The starting design was a 119-residue nanobody that sat with its three CDR loops against a largely helical face of the target, the haloacid dehalogenase-like hydrolase domain-containing protein Sgpp from Pentapetalae. Nothing was assayed: all structures and effects on binding were a model's predictions.

Target sequence: MTVSSENGVSSGQSSLTGLAPLEAVLFDIDGTLCDSDPLHYYAFREMLLEIGFNGGVPISEEFFIDTVAGKHNDDIALVLFPGDLERGLKFVDDKEAMFRRLAAEQLKPLNGLDKVRKWIENHGLKRAAVTNAPRANAELMISILGLSDFFDAVIIGGECEHAKPHPDPYLKGLEALKASKDHTFVFEVCIFVMPS

Starting nanobody: QVQLAETGGGLVQPGGARTLSCAASESVSSFILTGWYRQAPGKPRELVAEIYQLGATLYGDSLKGRFTISRDNAANTVNLQMNNLAPEDTALYYCNALLKRGGEQYDYWGQGTQVTVSS

Numbering runs sequentially along each chain, not by an antibody scheme. CDR2 covered target Ala136, Glu139 and Leu140 and reached Arg100, Ser143 and Ser148, while CDR1 rested on target Ser143 and Ile144. CDR3 met target Ala104, Leu107, Lys108 and Ile144, and framework Asp61 formed a salt bridge with target Lys90.

The first design put glutamate in place of Gln53 in CDR2 and was more likely to bind, by the model. Both side chains hydrogen-bonded to target Ser143 and Ser148, so the gain may reflect a carboxylate being a stronger acceptor for hydroxyls than an amide. This design became the parent sequence.

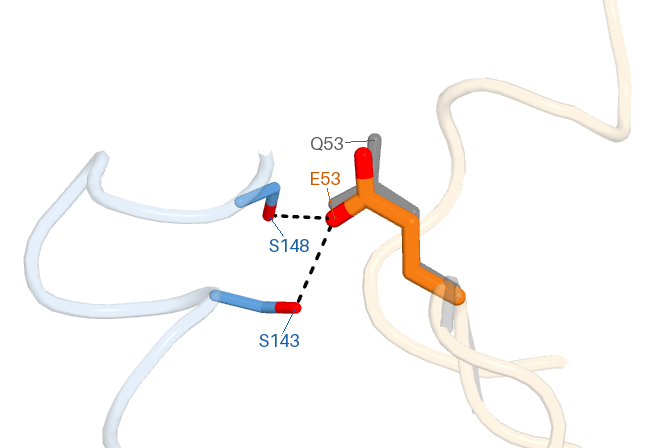
Glutamate (orange) in place of binder Gln53 (gray), with target Ser143 and Ser148 in blue. Here and below, any dashes link polar atoms that lie close in one sampled model; some don't hold up in repeat predictions, and the text doesn't count them.

Glutamate in place of Tyr52, leucine in place of Glu53, asparagine in place of Gly55 and leucine in place of Ala56 together made predicted binding far less likely. No reliable pose emerged. In the parent sequence, these CDR2 residues covered target Ala136 and Leu140, engaged both serines and made backbone hydrogen bonds to target Glu139. No single substitution could be blamed.

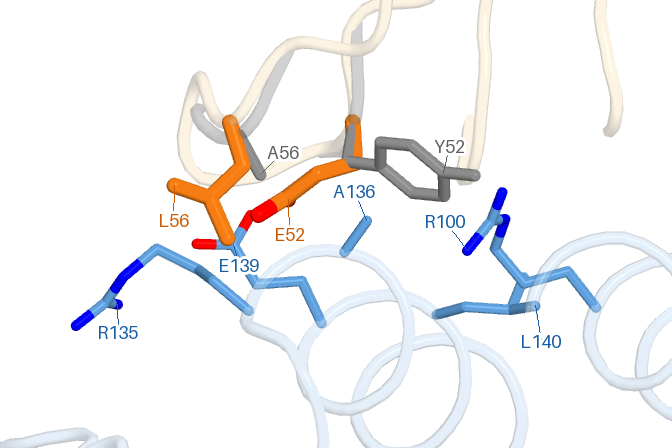
Binder substitutions Leu56 and Glu52, overlaid on the parent pose, with target Arg135, Ala136, Glu139 and Leu140.

With valine in place of Lys100 in CDR3, the nanobody was far less likely to bind, by the model. Lysine had hydrogen-bonded to the backbone of target Ile144, which valine only grazed. Valine's side chain cannot donate that bond, and apparently nothing in this design compensated.

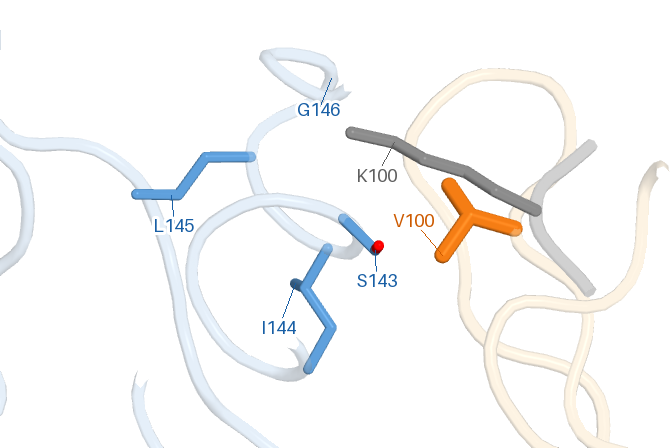
Valine in place of binder Lys100, with target Ser143 to Gly146.

Another design combined glutamine in place of Glu53, serine in place of Ala56, valine in place of Lys100 and aspartate in place of Gly102. The model judged it much less likely to bind. Gln53 kept both serine bonds, Ser56 added a bond to target Glu139, Val100 rested on target Ile144, and Asp102, like the glycine, made no lasting contact. Binder Tyr52 gained a hydrogen bond to target Arg100. Gln53 and Val100 had each been unfavorable alone and probably contributed to the decline.

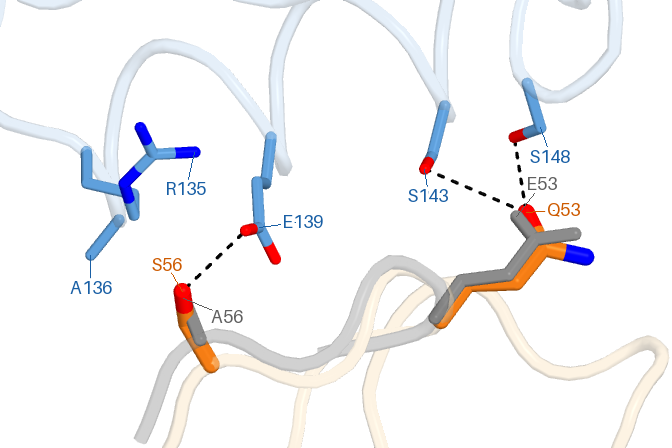
Binder substitutions Ser56 and Gln53, with target Glu139, Ser143 and Ser148.

Serine in place of Ala56, taken alone, left the design less likely to bind in the model. The backbone bond to target Glu139 survived, serine added another hydrogen bond to it, and binder Gln105 gained one to the backbone of target Ala103. However, alanine's packing against target Arg135 and Glu139 disappeared, suggesting that a snug fit mattered more here than extra polar contacts.

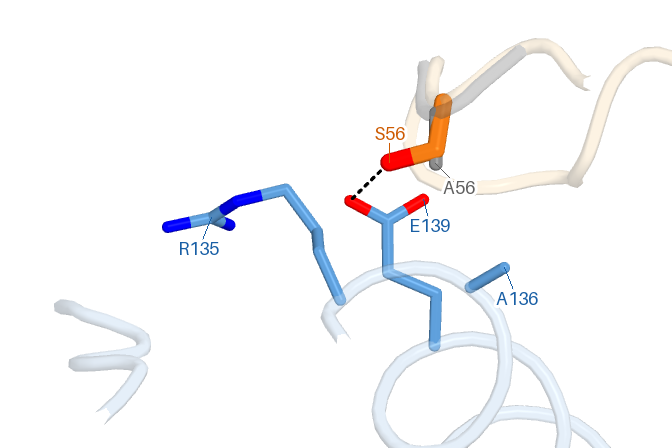
Serine in place of binder Ala56, with target Arg135, Ala136 and Glu139.

Proline in place of Ile32 in CDR1 made binding far less likely, by the model. Isoleucine had lain against target Ser143 and Ile144; proline reached only Ser143, and binder Leu58 lost its contact with target Arg100. Proline restricts the backbone and lacks an amide hydrogen, so an altered loop shape may have cost more than the missing side-chain contact.

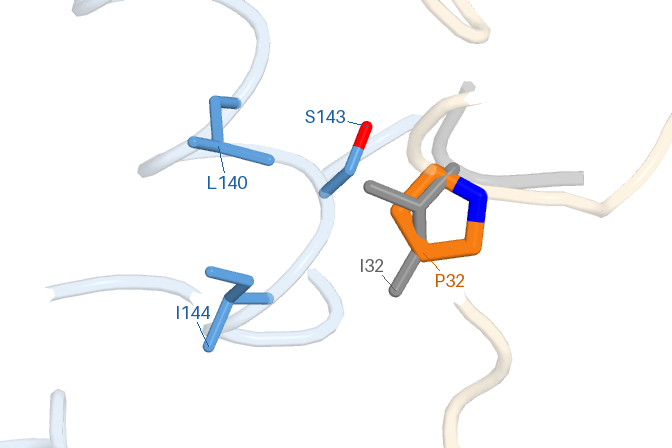
Proline in place of binder Ile32, with target Leu140, Ser143 and Ile144.

A design with threonine in place of Leu58 in CDR2 was predicted to be about as likely to bind as the parent sequence. Leucine's packing on target Arg100 and Ala136 mostly vanished, but binder Tyr52 hydrogen-bonded to that arginine and binder Ala56 settled against that alanine. These changes plausibly cancelled out, and the parent sequence was retained.

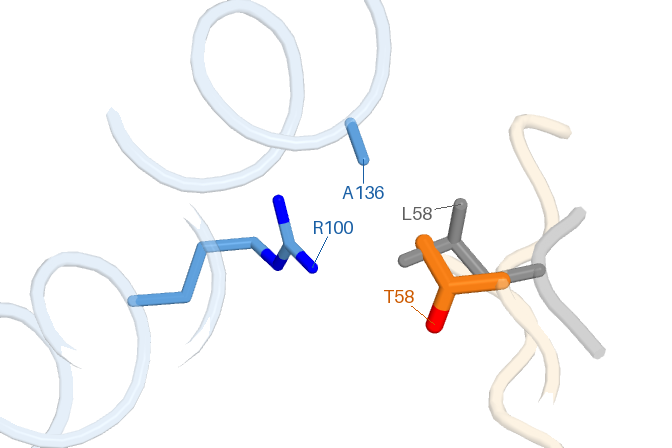
Threonine in place of binder Leu58, with target Arg100 and Ala136.

Aspartate in place of Glu50, arginine in place of both Tyr52 and Leu54, and lysine in place of Ala56 gave a design far less likely to bind, by the model, with no dependable placement. Glu50 had made no steady contact, but the other three had packed along the target helix from Arg135 to Ile142. Long cationic side chains probably suited that close fit poorly, although their effects were not separated.

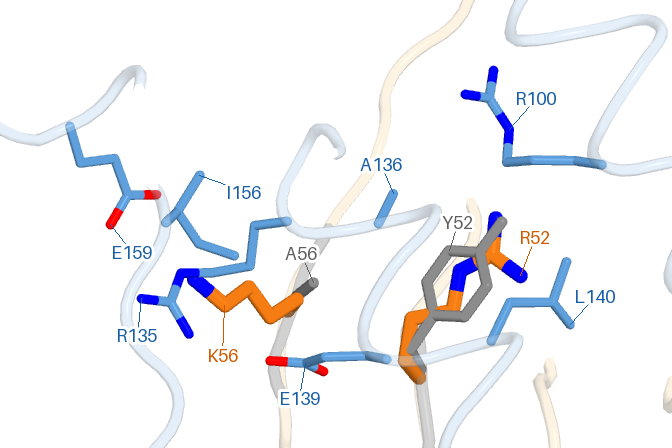
Binder substitutions Arg52 and Lys56, overlaid on the parent pose, with target Arg100, Arg135, Glu139 and Leu140.

Isoleucine in place of Leu98 in CDR3 lowered the predicted likelihood of binding. Leucine had fitted against target Ala104, which its isomer scarcely reached. Binder Gln105 also lost its packing on target Ile144, although binder Glu53 gained some on target Ser143. Since both side chains are hydrophobic, shape seemed to be the issue.

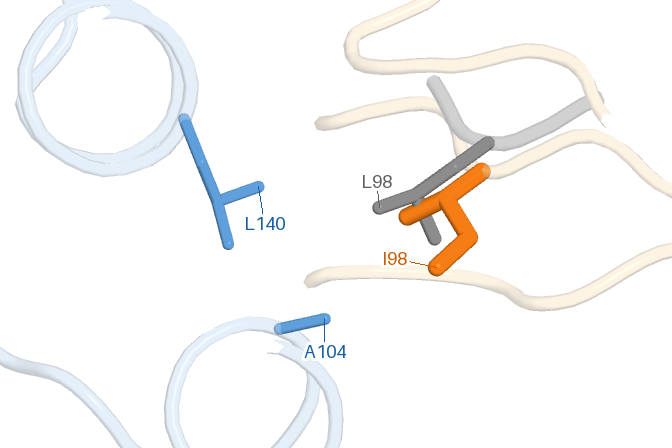
Isoleucine in place of binder Leu98, with target Ala104 and Leu140.

The next design carried phenylalanine in place of both Leu33 and Tyr52, serine in place of Glu53 and threonine in place of Lys100. It was far less likely to bind according to the model, which could not position it with confidence. Leu33 had only brushed target Leu140. The shorter residues at 53 and 100 may have fallen short of the target serines and the Ile144 backbone, but no substitution was isolated.

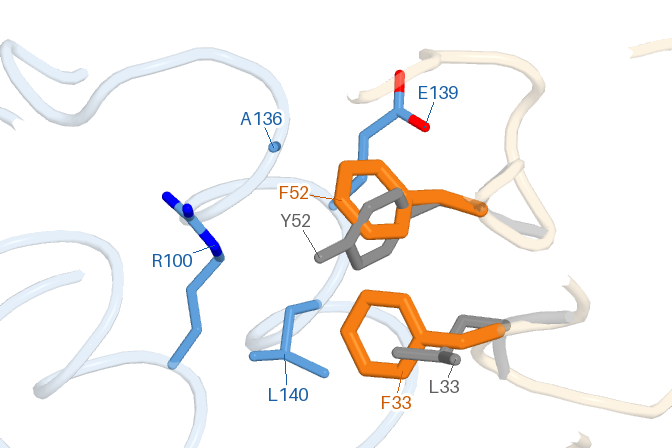
Binder substitutions Phe52 and Phe33, overlaid on the parent pose, with target Arg100, Ala136 and Leu140.

Asparagine in place of Tyr52 made the nanobody much less likely to bind, by the model, and left its pose uncertain. The tyrosine ring had covered target Ala136 and Leu140, a nonpolar patch that a small polar amide would presumably fill poorly.

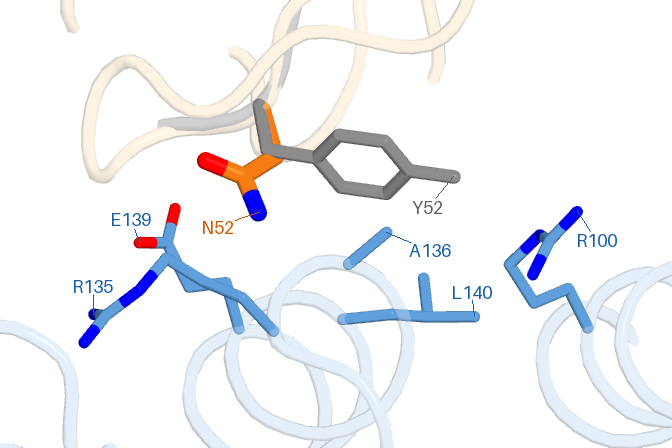
Asparagine in place of binder Tyr52, overlaid on the parent pose, with target Arg100, Ala136 and Leu140.

Leucine in place of Ile32, glycine in place of Leu54, valine in place of Leu58 and isoleucine in place of Leu98 were then combined. Predicted binding became far less likely, and no trustworthy complex resulted. All four original side chains had packed against the target, Leu54 on Glu139, Ile142 and Ser148. Ile98 was already unfavorable alone, and disturbing all three loops may have compounded the loss.

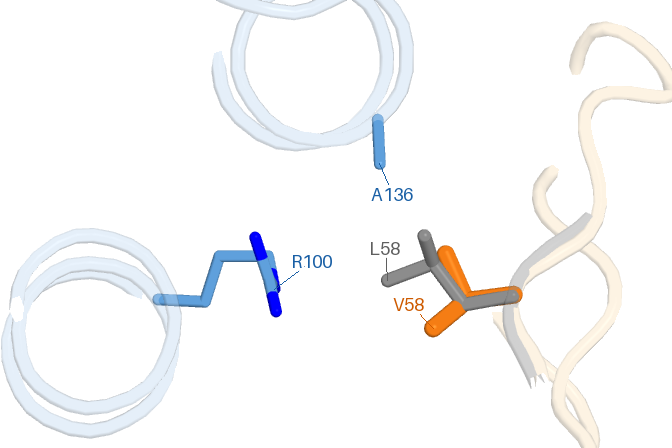
Valine in place of binder Leu58, overlaid on the parent pose, with target Arg100 and Ala136.

With phenylalanine in place of Tyr52, histidine in place of Leu54, lysine in place of Leu58 and isoleucine in place of Gln105, the design was far less likely to bind, by the model. Its pose was unresolved. In the parent sequence, Gln105 touched target Ile144 and hydrogen-bonded to the backbone of target Ala104. Loss of that amide, or a lysine near target Arg100, could have contributed.

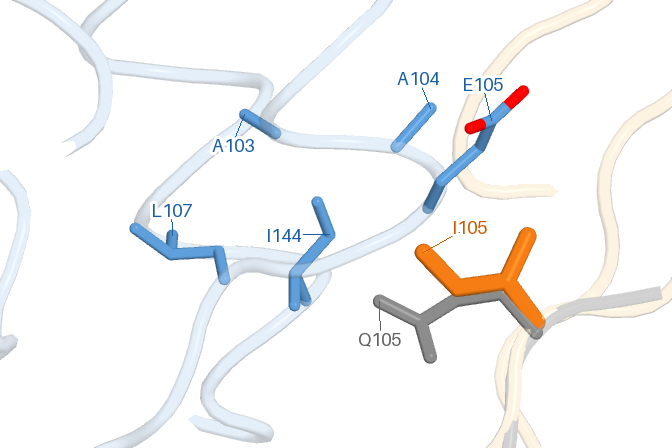
Isoleucine in place of binder Gln105, overlaid on the parent pose, with target Ala104, Leu107 and Ile144.

Lysine in place of Tyr52 sharply reduced the modelled likelihood of binding and yielded no reliable pose. As with asparagine, the result suggested that target Ala136 and Leu140 favored a broad ring over a polar or charged replacement.

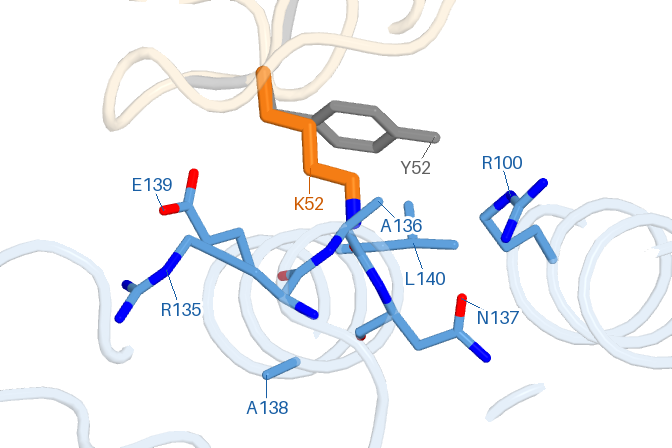
Lysine in place of binder Tyr52, overlaid on the parent pose, with target Arg100, Ala136 and Leu140.

Alanine in place of Ile32, threonine in place of Leu58, valine in place of Lys100 and phenylalanine in place of Asp107 together gave a design more likely to bind, by the model. Whereas Asp107 had made no steady contact, Phe107 lay against target Ala104 and Glu105. Val100 packed on target Ile144 instead of bonding to its backbone, while Ala32 and Thr58 hardly met the target.

Binder Tyr52 and Gln105 gained hydrogen bonds to target Arg100 and Lys108, respectively, and binder Ala56 reached target Ala136. Binder Leu54 lost contact with target Ile142 and Ser148, as did Gln105 with target Ile144. The new aromatic contact may have offset the cost of valine seen earlier, but only the combination could be credited. All four substitutions entered the parent sequence.

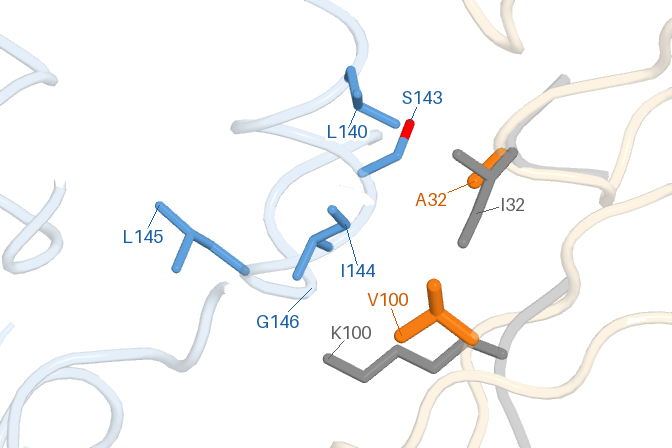
Binder substitutions Val100 and Ala32, with target Leu140, Ser143 and Ile144.

Arginine in place of both Glu53 and Gly103, threonine in place of Leu98 and lysine in place of Phe107 made predicted binding far less likely than for the new parent sequence. No convincing pose was found. The design replaced the carboxylate at the target serines and both hydrophobic residues on target Ala104, and added positive charge where Gly103 had skimmed target Lys108. Any of these might have mattered.

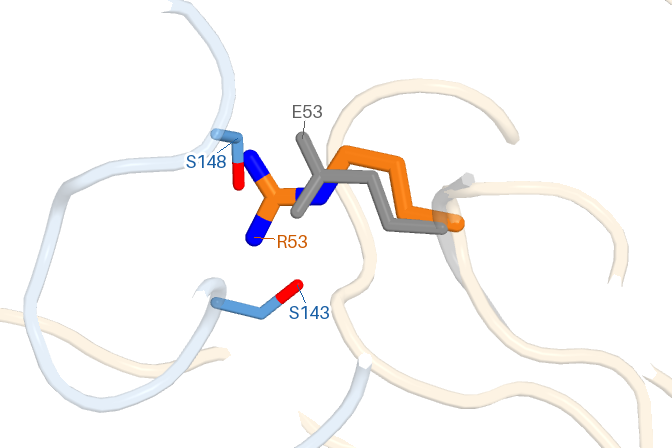
Arginine in place of binder Glu53, overlaid on the parent pose, with target Ser143 and Ser148.

Glutamate in place of Leu98 left the nanobody far less likely to bind, by the model, and without a clear placement. Leucine had covered target Ala104, whose methyl group would probably offer a carboxylate nothing in return for shedding water.

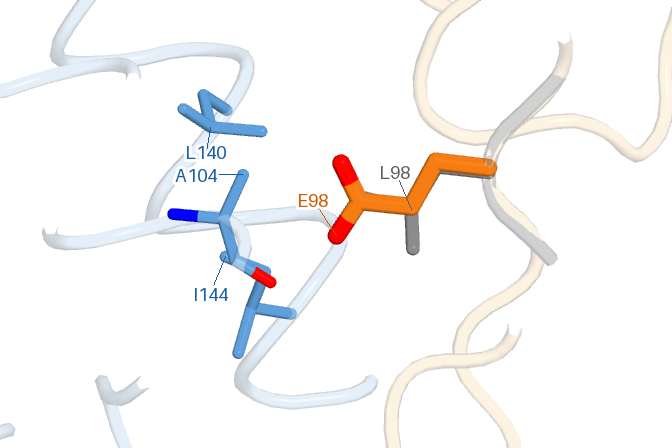
Glutamate in place of binder Leu98, overlaid on the parent pose, with target Ala104, Leu140 and Ile144.

With asparagine in place of Leu54, the model found binding much less likely and settled on no pose. Leucine had packed against target Glu139 and hydrogen-bonded to it through the backbone. Asparagine could in principle keep that bond, so the nonpolar side chain may have helped seat the loop.

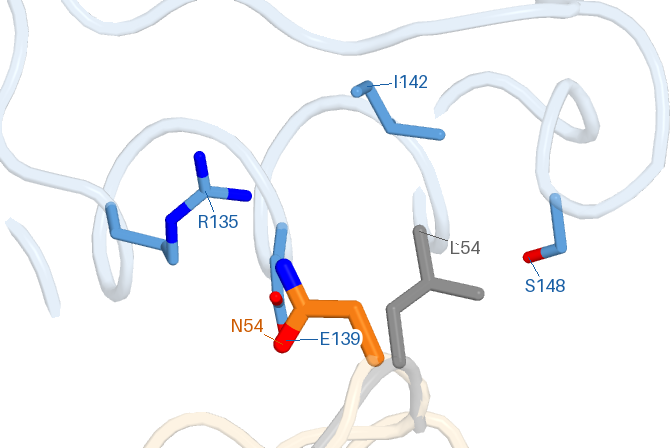
Asparagine in place of binder Leu54, overlaid on the parent pose, with target Glu139, Ile142 and Ser148.

The best design overall differed from the start by Ala32, Glu53, Thr58, Val100 and Phe107. By the model, it was far more likely to bind than the starting nanobody, and its interface was confidently predicted.

Final sequence: QVQLAETGGGLVQPGGARTLSCAASESVSSFALTGWYRQAPGKPRELVAEIYELGATTYGDSLKGRFTISRDNAANTVNLQMNNLAPEDTALYYCNALLVRGGEQYFYWGQGTQVTVSS

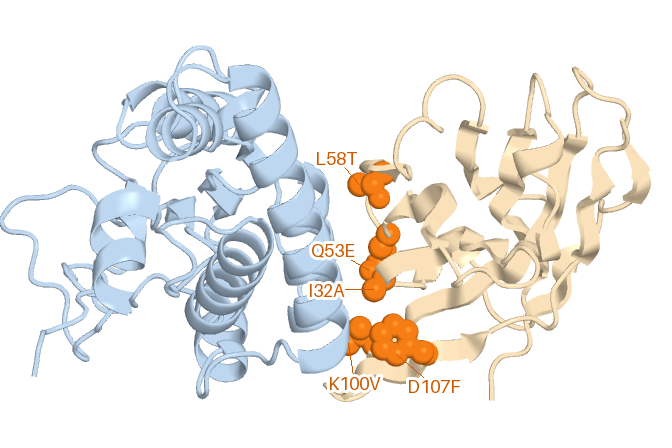
The final complex, with the target pale blue, the binder pale orange and side chains that differ from the start as orange spheres.

The predictions favored a binder whose CDR2 fitted closely around target Glu139, with backbone hydrogen bonds from binder residues 54 to 56. The preferred side chains were tyrosine at 52 over target Ala136 and Leu140, glutamate at 53 for target Ser143 and Ser148, leucine at 54 and a small, nonpolar alanine at 56. In CDR3, they favored leucine at 98 against target Ala104, and hydrophobic residues at 100 and 107 when combined with smaller ones at 32 and 58. Binder Asp61 paired with target Lys90, and binder Glu104 and Gln105 engaged target Lys108, although none of these was tested alone. The predictions disfavored polar or charged replacements at 52, 54 and 98, serine at 56, isoleucine at 98, proline at 32, and valine at 100 on its own.